# Editing a minibinder against a DUF1064 domain-containing protein

The target was a DUF1064 domain-containing protein from metagenomes, possibly one domain of it.

Target sequence: MRWTEEQYETFRKGREKRRPAPVKKRDGMNKTEAAYGEHLEMLKKAGEIVDYRFEPLKLRLADKTYYNPDYLVIYPGHFEIHEVKGFWRDDARLKIKVAAEMFPWFLFRAIQRDGKGWRYEEF

Starting binder, 71 residues: MTTKELLKFAGEYLEEFENIDISEEDIEFLEKQFKRAEKSVANGNFPSKEAEKRHNILAAFIEYIKEKRKR

Co-folded model of the target and the binder:
Amino acid sequence: MRWTEEQYETFRKGREKRRPAPVKKRDGMNKTEAAYGEHLEMLKKAGEIVDYRFEPLKLRLADKTYYNPDYLVIYPGHFEIHEVKGFWRDDARLKIKVAAEMFPWFLFRAIQRDGKGWRYEEF
Amino acid sequence: MTTKELLKFAGEYLEEFENIDISEEDIEFLEKQFKRAEKSVANGNFPSKEAEKRHNILAAFIEYIKEKRKR
Repeated sequence: MRWTEEQYETFRKGREKRRPAPVKKRDGMNKTEAAYGEHLEMLKKAGEIVDYRFEPLKLRLADKTYYNPDYLVIYPGHFEIHEVKGFWRDDARLKIKVAAEMFPWFLFRAIQRDGKGWRYEEF
Repeated sequence: MTTKELLKFAGEYLEEFENIDISEEDIEFLEKQFKRAEKSVANGNFPSKEAEKRHNILAAFIEYIKEKRKR
């Protein structure tokens, strides 16, 4: 069904009036991930990293068990997977540990907000 | 390593590589940035044997995906 211009405007205006509460999505970029992306952009502009990419690939860890890394970060001479954590859950740490063992050519790091900066944990 | 050597090396990691799902757009990005990052390493000097091995496995992964997609 094709929308008329009036139907589209009504739909658009209804969405603009709505101020949805922040919805934490399992696969979406949250505020902390976005802030880290801004940090990576600064590092790229400063020449400290070559480039970065959000959600670059999907890793199958076991049957029906997947891990979607937040960021691929390209350094001179090596690649890192950076996982941004606002809140640690036991299963999240386990998935990263398994991924680091299965795919040891990616260096895995967990990234947490630490005051005005960032804290890194290596796996 | 040569392309032929990389493809043979990729055979050693087929199980692991098959567990990585990557779009065509993302593999093109990865290959582009791998070449840029490689040029940033002074004449292929790696800080360790482990770093060199990781580099070669990633190169093999890229060649694996490219070969798979020629079909």

All structures here were predicted, and the binding outcomes were computed from them rather than measured.

## Candidate 1: F29Y+L30R

Both edits fell in the binder's second helix, where Phe29 lay against target Asp51, Tyr52, Arg53 and Ile74, and Leu30 against target Phe79. The variant was predicted to bind far worse than the starting design, the first reference. No reliable pose emerged. Burying a hydroxyl or a charge may have been costly, but neither edit was tested alone.

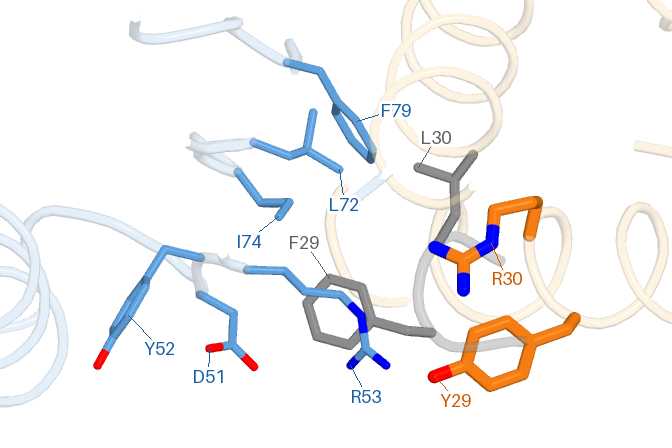
F29Y+L30R laid onto the earlier pose near target Asp51, Arg53, Ile74 and Phe79, with old side chains gray, new ones orange and target residues blue. Only one of the repeated predictions is pictured each time, with dashes for its possible hydrogen bonds; the discussion ignores those that don't recur across predictions.

## Candidate 2: N19E

Asn19, in the binder's first helix, touched target Arg60 and Phe103 and hydrogen-bonded to Arg60, including backbone to backbone. In the modelled complex, N19E bound about as favorably as the reference, which stayed. Glutamate kept the backbone bond and added salt bridges to target Arg18 and Arg60, which perhaps only repaid the cost of shedding water.

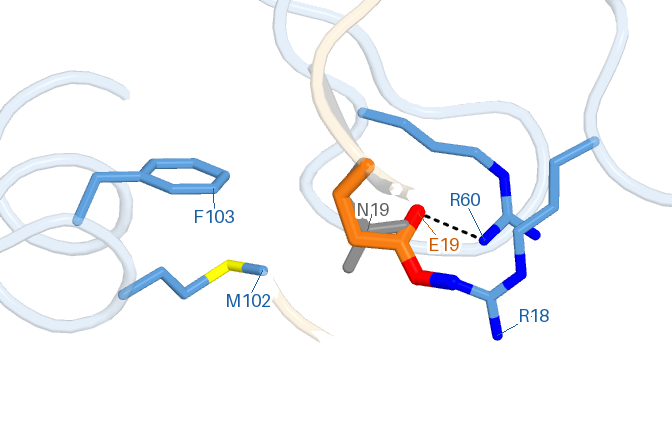
N19E beside target Arg18, Arg60 and Phe103, with the old binder laid onto the new pose.

## Candidate 3: F29I

This edit changed only binder Phe29, the ring over target Asp51, Tyr52, Arg53 and Ile74. According to the prediction, F29I made the binder worse at holding the target. Isoleucine reached only Arg53, and binder Ile20 and Ile22 lost touch with target Leu57. The broad ring probably seated this stretch in a way a smaller, branched side chain could not.

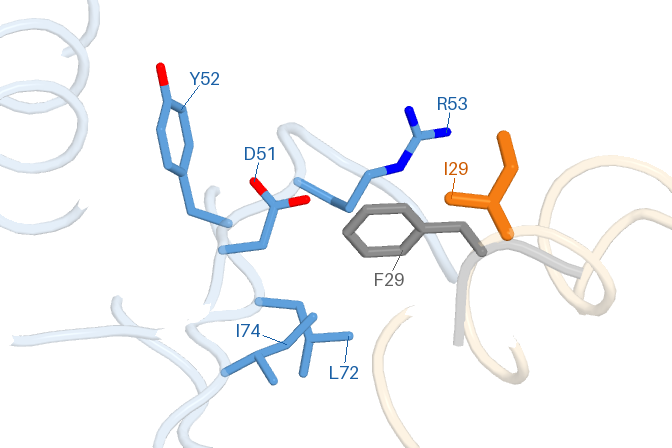
F29I with target Asp51, Tyr52, Arg53 and Ile74.

## Candidate 4: N19M

Methionine replaced binder Asn19, the neighbor of target Arg60 and Phe103. The computed effect was about neutral, so the reference stood. Met19 kept the packing and backbone bond but lost the side-chain hydrogen bond, while binder Tyr13 and Leu58 picked up target Pro104 and Trp105, respectively. With glutamate also tolerated, the backbone seemed to matter most here.

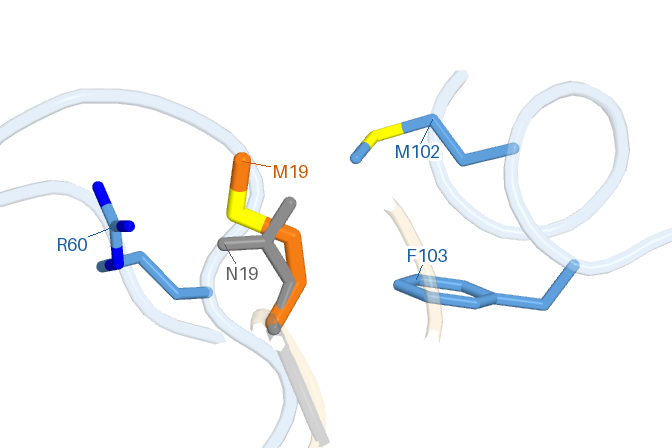
N19M with target Arg60, Met102 and Phe103.

## Candidate 5: L58V

Leu58, in the binder's third helix, rested on target Phe79 and Phe106. L58V behaved in the prediction as a greatly improved binder and became the reference. Valine kept only Phe79, so added contact was not the explanation. The shorter side chain may have let the helix settle more comfortably against these aromatics.

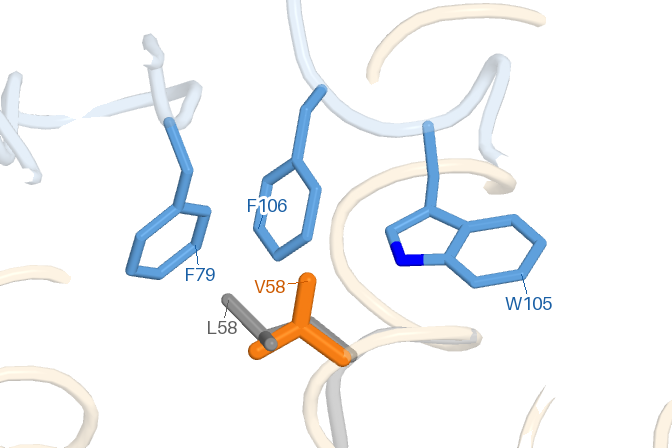
L58V near target Phe79, Trp105 and Phe106, with the old binder laid onto the new pose.

## Candidate 6: D26L+A42H

In the binder's second helix, Asp26 formed a salt bridge with target Arg53 and touched Pro56, while Ala42 had no steady partner. The variant was predicted to bind far worse than the reference. Leu26 touched both target residues but could not pair with the charge, and His42 found no stable contact. Binder Phe29 lost target Tyr52, although binder Ala37 gained a backbone bond to target Gly77. I suspect the lost salt bridge, but the edits were not separated.

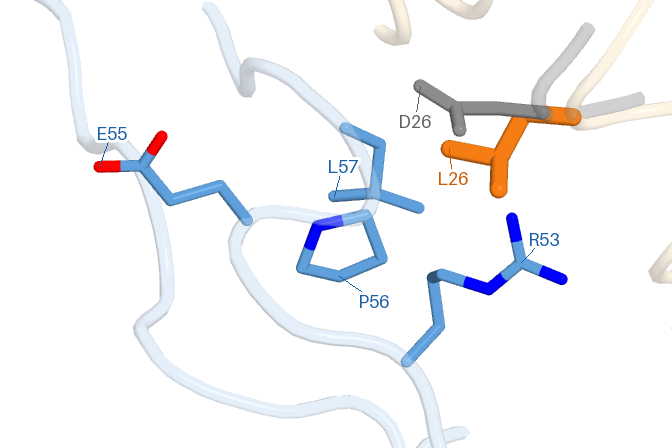
D26L with target Arg53, Pro56 and Leu57.

## Candidate 7: P47A

Pro47 sat in a binder loop without lasting target contact. In the modelled complex, P47A bound about as favorably as the reference and was not adopted. Alanine made no steady contact either, and the loop apparently did not need proline's rigidity.

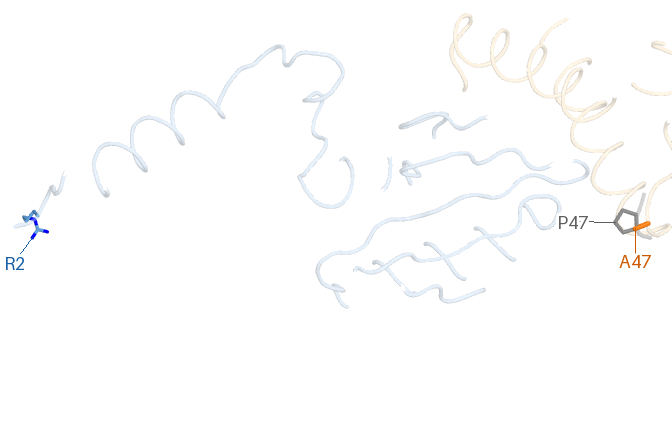
P47A with target Arg2.

## Candidate 8: A42L

Binder Ala42, late in the second helix, had no consistent contact with the target. According to the prediction, leucine made the binder no better or worse at holding it, leaving the reference unchanged. The pose shifted, but Leu42, like His42, found no steady partner, suggesting a position outside the working interface.

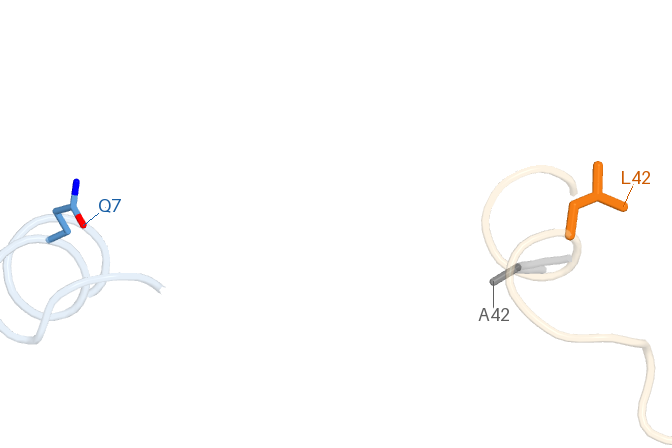
A42L with target Gln7.

## Candidate 9: F29E+Q33N

Binder Phe29 covered target Asp51, Tyr52, Arg53 and Ile74. One turn along, Gln33 touched Asp51 and Ile74 and hydrogen-bonded to Asp51. The pair was computed to be unfavorable relative to the reference. In a shifted pose, Glu29 touched only Arg53, Asn33 lost the hydrogen bond, and binder Arg36 gained one to the backbone of target Val50. Losing the ring was a plausible cause, as with F29I, though Asn33 may have contributed.

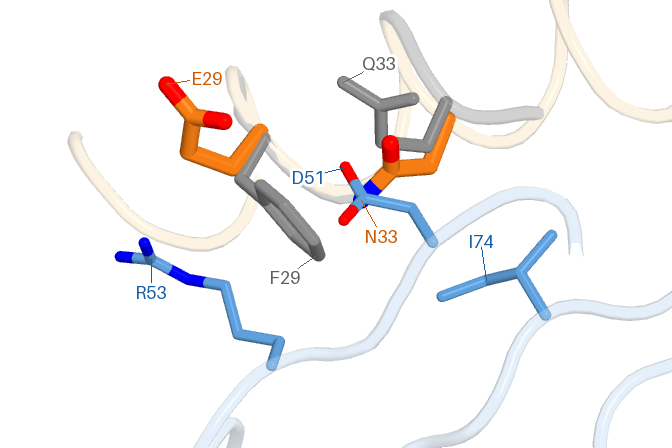
F29E+Q33N near target Asp51, Arg53 and Ile74, with the old binder laid onto the new pose.

## Candidate 10: I57F

Ile57, in the binder's third helix, leaned on target Trp105. I57F behaved in the prediction as a severely compromised binder beside the reference. Phenylalanine still touched Trp105, so the contacts did not explain the drop. A rigid ring may have been too bulky for the space.

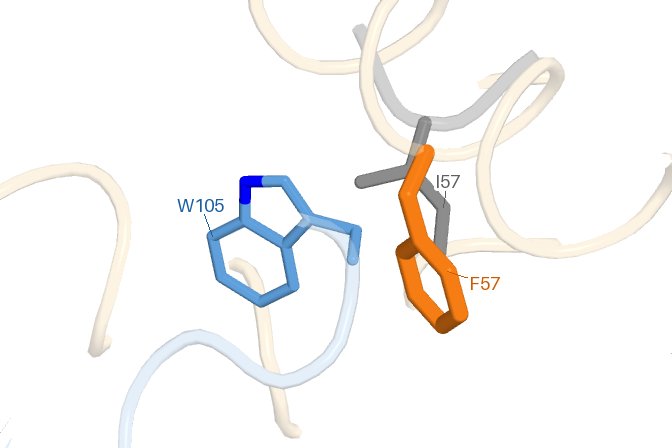
I57F with target Trp105.

## Candidate 11: Y13H

Tyr13 met target Trp105 from the binder's first helix. The Y13H variant was predicted to bind far worse than the reference. Histidine only grazed the tryptophan, suggesting that its smaller, more polar ring could not provide the same cover.

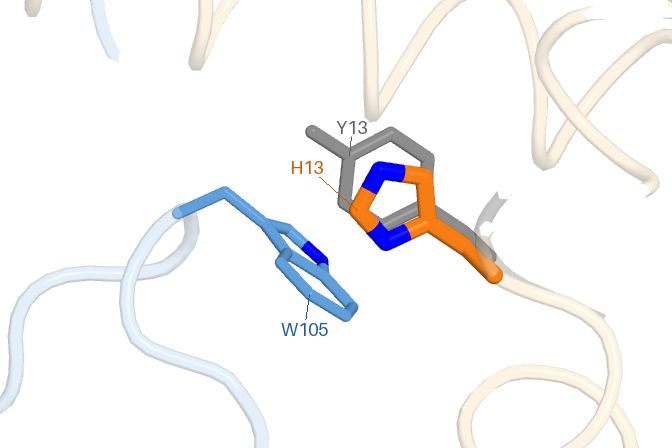
Y13H with target Trp105.

## Candidate 12: R36F+V41R

In the binder's second helix, Arg36 lay against target Val50, and Val41 brushed target Pro76 and Gly77. In the modelled complex, the variant bound about as favorably as the reference, which was retained. The pose shifted, Phe36 kept Val50, and Arg41 lay against Pro76 and hydrogen-bonded to its backbone. The edits may each have been harmless, or may have cancelled.

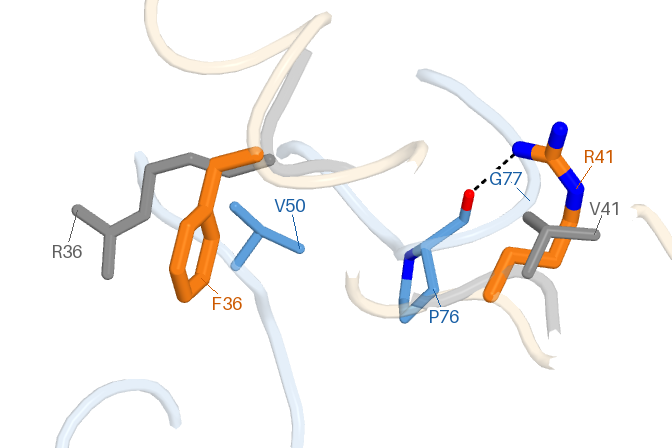
R36F+V41R near target Val50, Pro76 and Gly77, with the old binder laid onto the new pose.

## Candidate 13: A37S

Ala37, also in the binder's second helix, made only glancing contact with target Val50, Ile74, Tyr75 and Pro76. According to the prediction, A37S made the binder better at holding the target, and it became the reference. Serine hydrogen-bonded to the backbone of target Tyr75 and Gly77, alongside a backbone-to-backbone bond with Gly77. Its hydroxyl probably satisfied the target's polar main chain while adding little bulk.

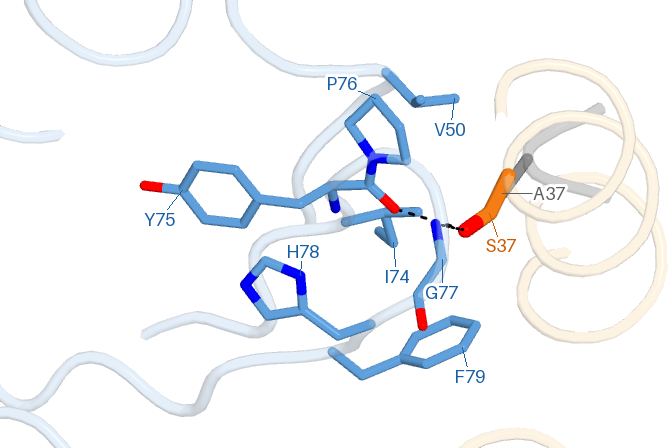
A37S with target Ile74, Tyr75, Pro76 and Gly77.

## Candidate 14: E16P+I57F

Glu16, in the binder's first helix, touched target Phe103 and Trp105, and binder Ile57 also met Trp105. The computed effect was strongly unfavorable relative to the reference. Both replacements kept those partners, and new contacts appeared: binder Ile20 with Trp105, and binder Arg36 and Arg54 with the backbone of target Val50 and Pro104, respectively. Proline can disrupt a helix, but I57F alone had already produced a large predicted drop and could have accounted for this one.

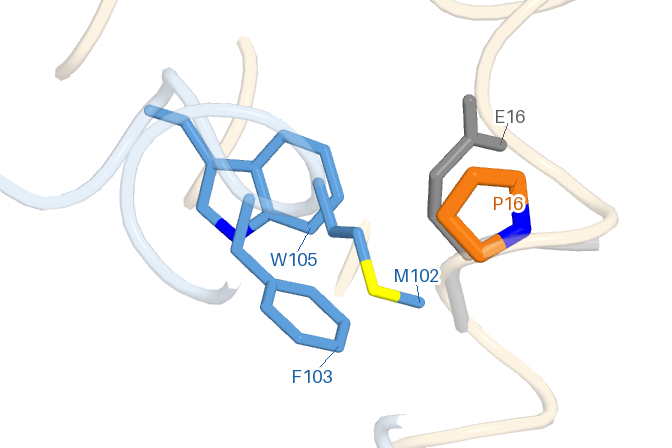
E16P with target Met102, Phe103 and Trp105.

## Candidate 15: F17G+D26E

Phe17, in the binder's first helix, rested on target Trp105, while binder Asp26 paired with target Arg53 and touched Pro56. The variant behaved in the prediction as a far poorer binder than the reference. No trustworthy pose was found. Glycine removed a ring and tends to loosen helices, while glutamate kept the charge but lengthened its reach. Either could have been responsible.

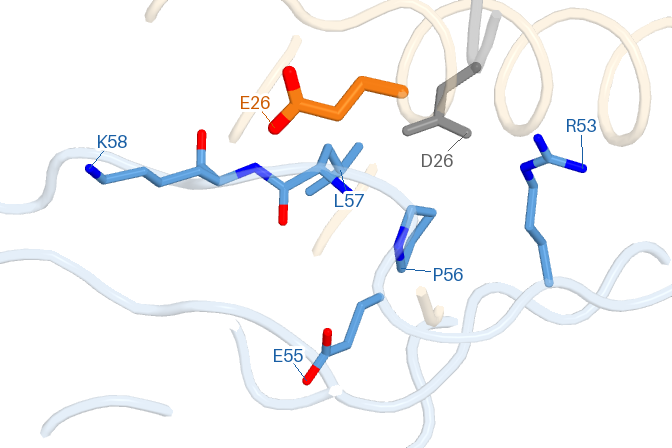
D26E laid onto the earlier pose near target Arg53, Pro56 and Leu57.

## Candidate 16: I22V

Ile22, in the loop between the binder's first two helices, touched target Leu57. I22V was predicted to bind about as well as the reference and was not carried forward. Valine kept Leu57, although binder Ile20 lost it. A slightly smaller hydrophobic side chain seemed sufficient.

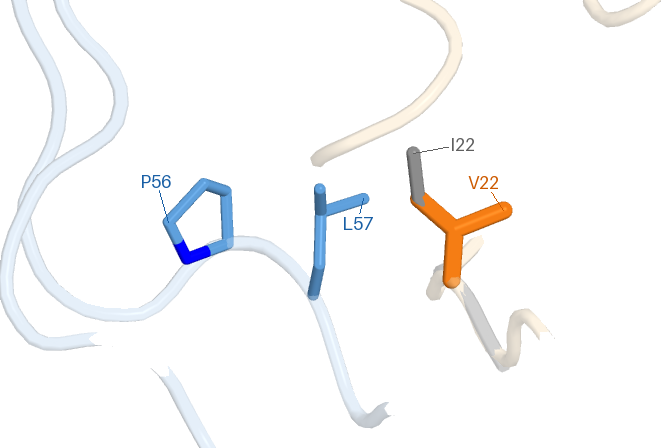
I22V with target Pro56 and Leu57.

## Candidate 17: Q33A+H55F

Binder Gln33 hydrogen-bonded to target Asp51 and touched Ile74, while His55, in the binder's third helix, skimmed target Gly77 and Phe79. In the modelled complex, the variant bound more favorably than the reference and replaced it. Ala33 kept only Ile74, and Phe55 settled against Gly77 and Phe79. Binder Arg36 gained a hydrogen bond to the backbone of target Val50, while binder Ser37 lost its backbone-to-backbone bond with Gly77. Better nonpolar packing may have outweighed the lost bonds, but neither edit can be credited alone.

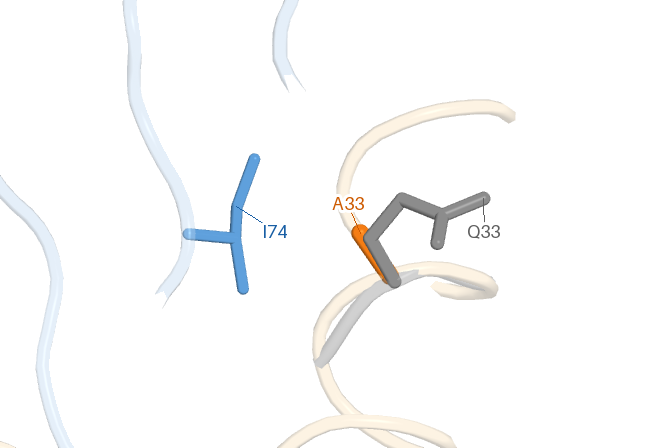
Q33A beside target Ile74, with the old binder laid onto the new pose.

## Candidate 18: V58L

This edit restored leucine at binder position 58, where valine touched target Phe79. According to the prediction, V58L made the binder worse than the reference at holding the target. Leucine reached target Phe79, Trp105 and Phe106, but binder Phe55 lost Phe79. As with candidate 5, crowding by the longer side chain was a plausible explanation.

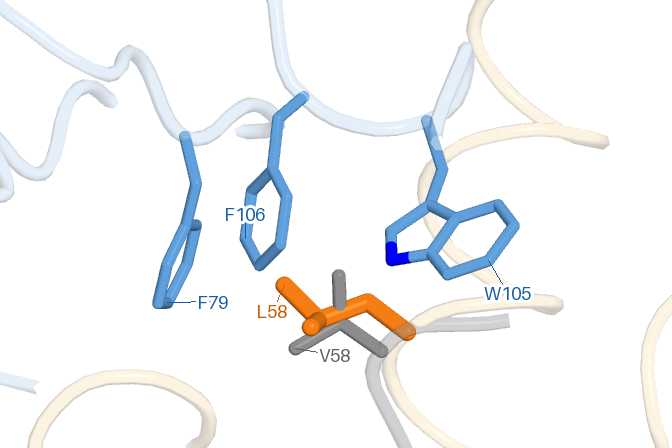
V58L with target Phe79, Trp105 and Phe106.

## What the predictions favored

The best design was candidate 17, carrying Q33A+A37S+H55F+L58V. It had a confidently modelled interface and was predicted to bind far better than the start.

Final binder: MTTKELLKFAGEYLEEFENIDISEEDIEFLEKAFKRSEKSVANGNFPSKEAEKRFNIVAAFIEYIKEKRKR

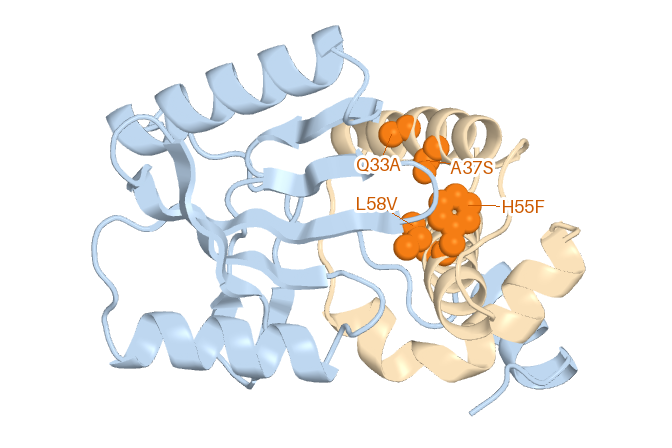
The final complex, with the target pale blue, the binder pale orange and side chains that differ from the start as orange spheres.

The predictions favored close-fitting nonpolar side chains around the target's aromatics. Target Trp105 was met by binder Tyr13, Phe17 and Ile57, with tyrosine preferred to histidine at 13 and isoleucine to phenylalanine at 57. Target Phe79 was met by binder Leu30, Phe34, Phe55 and Val58, with valine preferred to leucine at 58. Phe55 was supported only together with Ala33.

Along the target's strands, the models favored binder Phe29 over Asp51, Arg53 and Ile74, and a small hydroxyl at binder position 37 for the backbone of target Tyr75 and Gly77. Binder Glu25 and Asp26 paired with target Arg53, though their importance was never isolated. Binder positions 19 and 21 bonded through their backbone to target Arg60 and Lys58, and positions 19, 22, 42 and 47 each tolerated substitution.

The changes to avoid, on these predictions, were removing the ring at binder position 29, shrinking the one at 13, and adding bulk at 57 or 58. Extra contacts alone were a poor guide to predicted binding.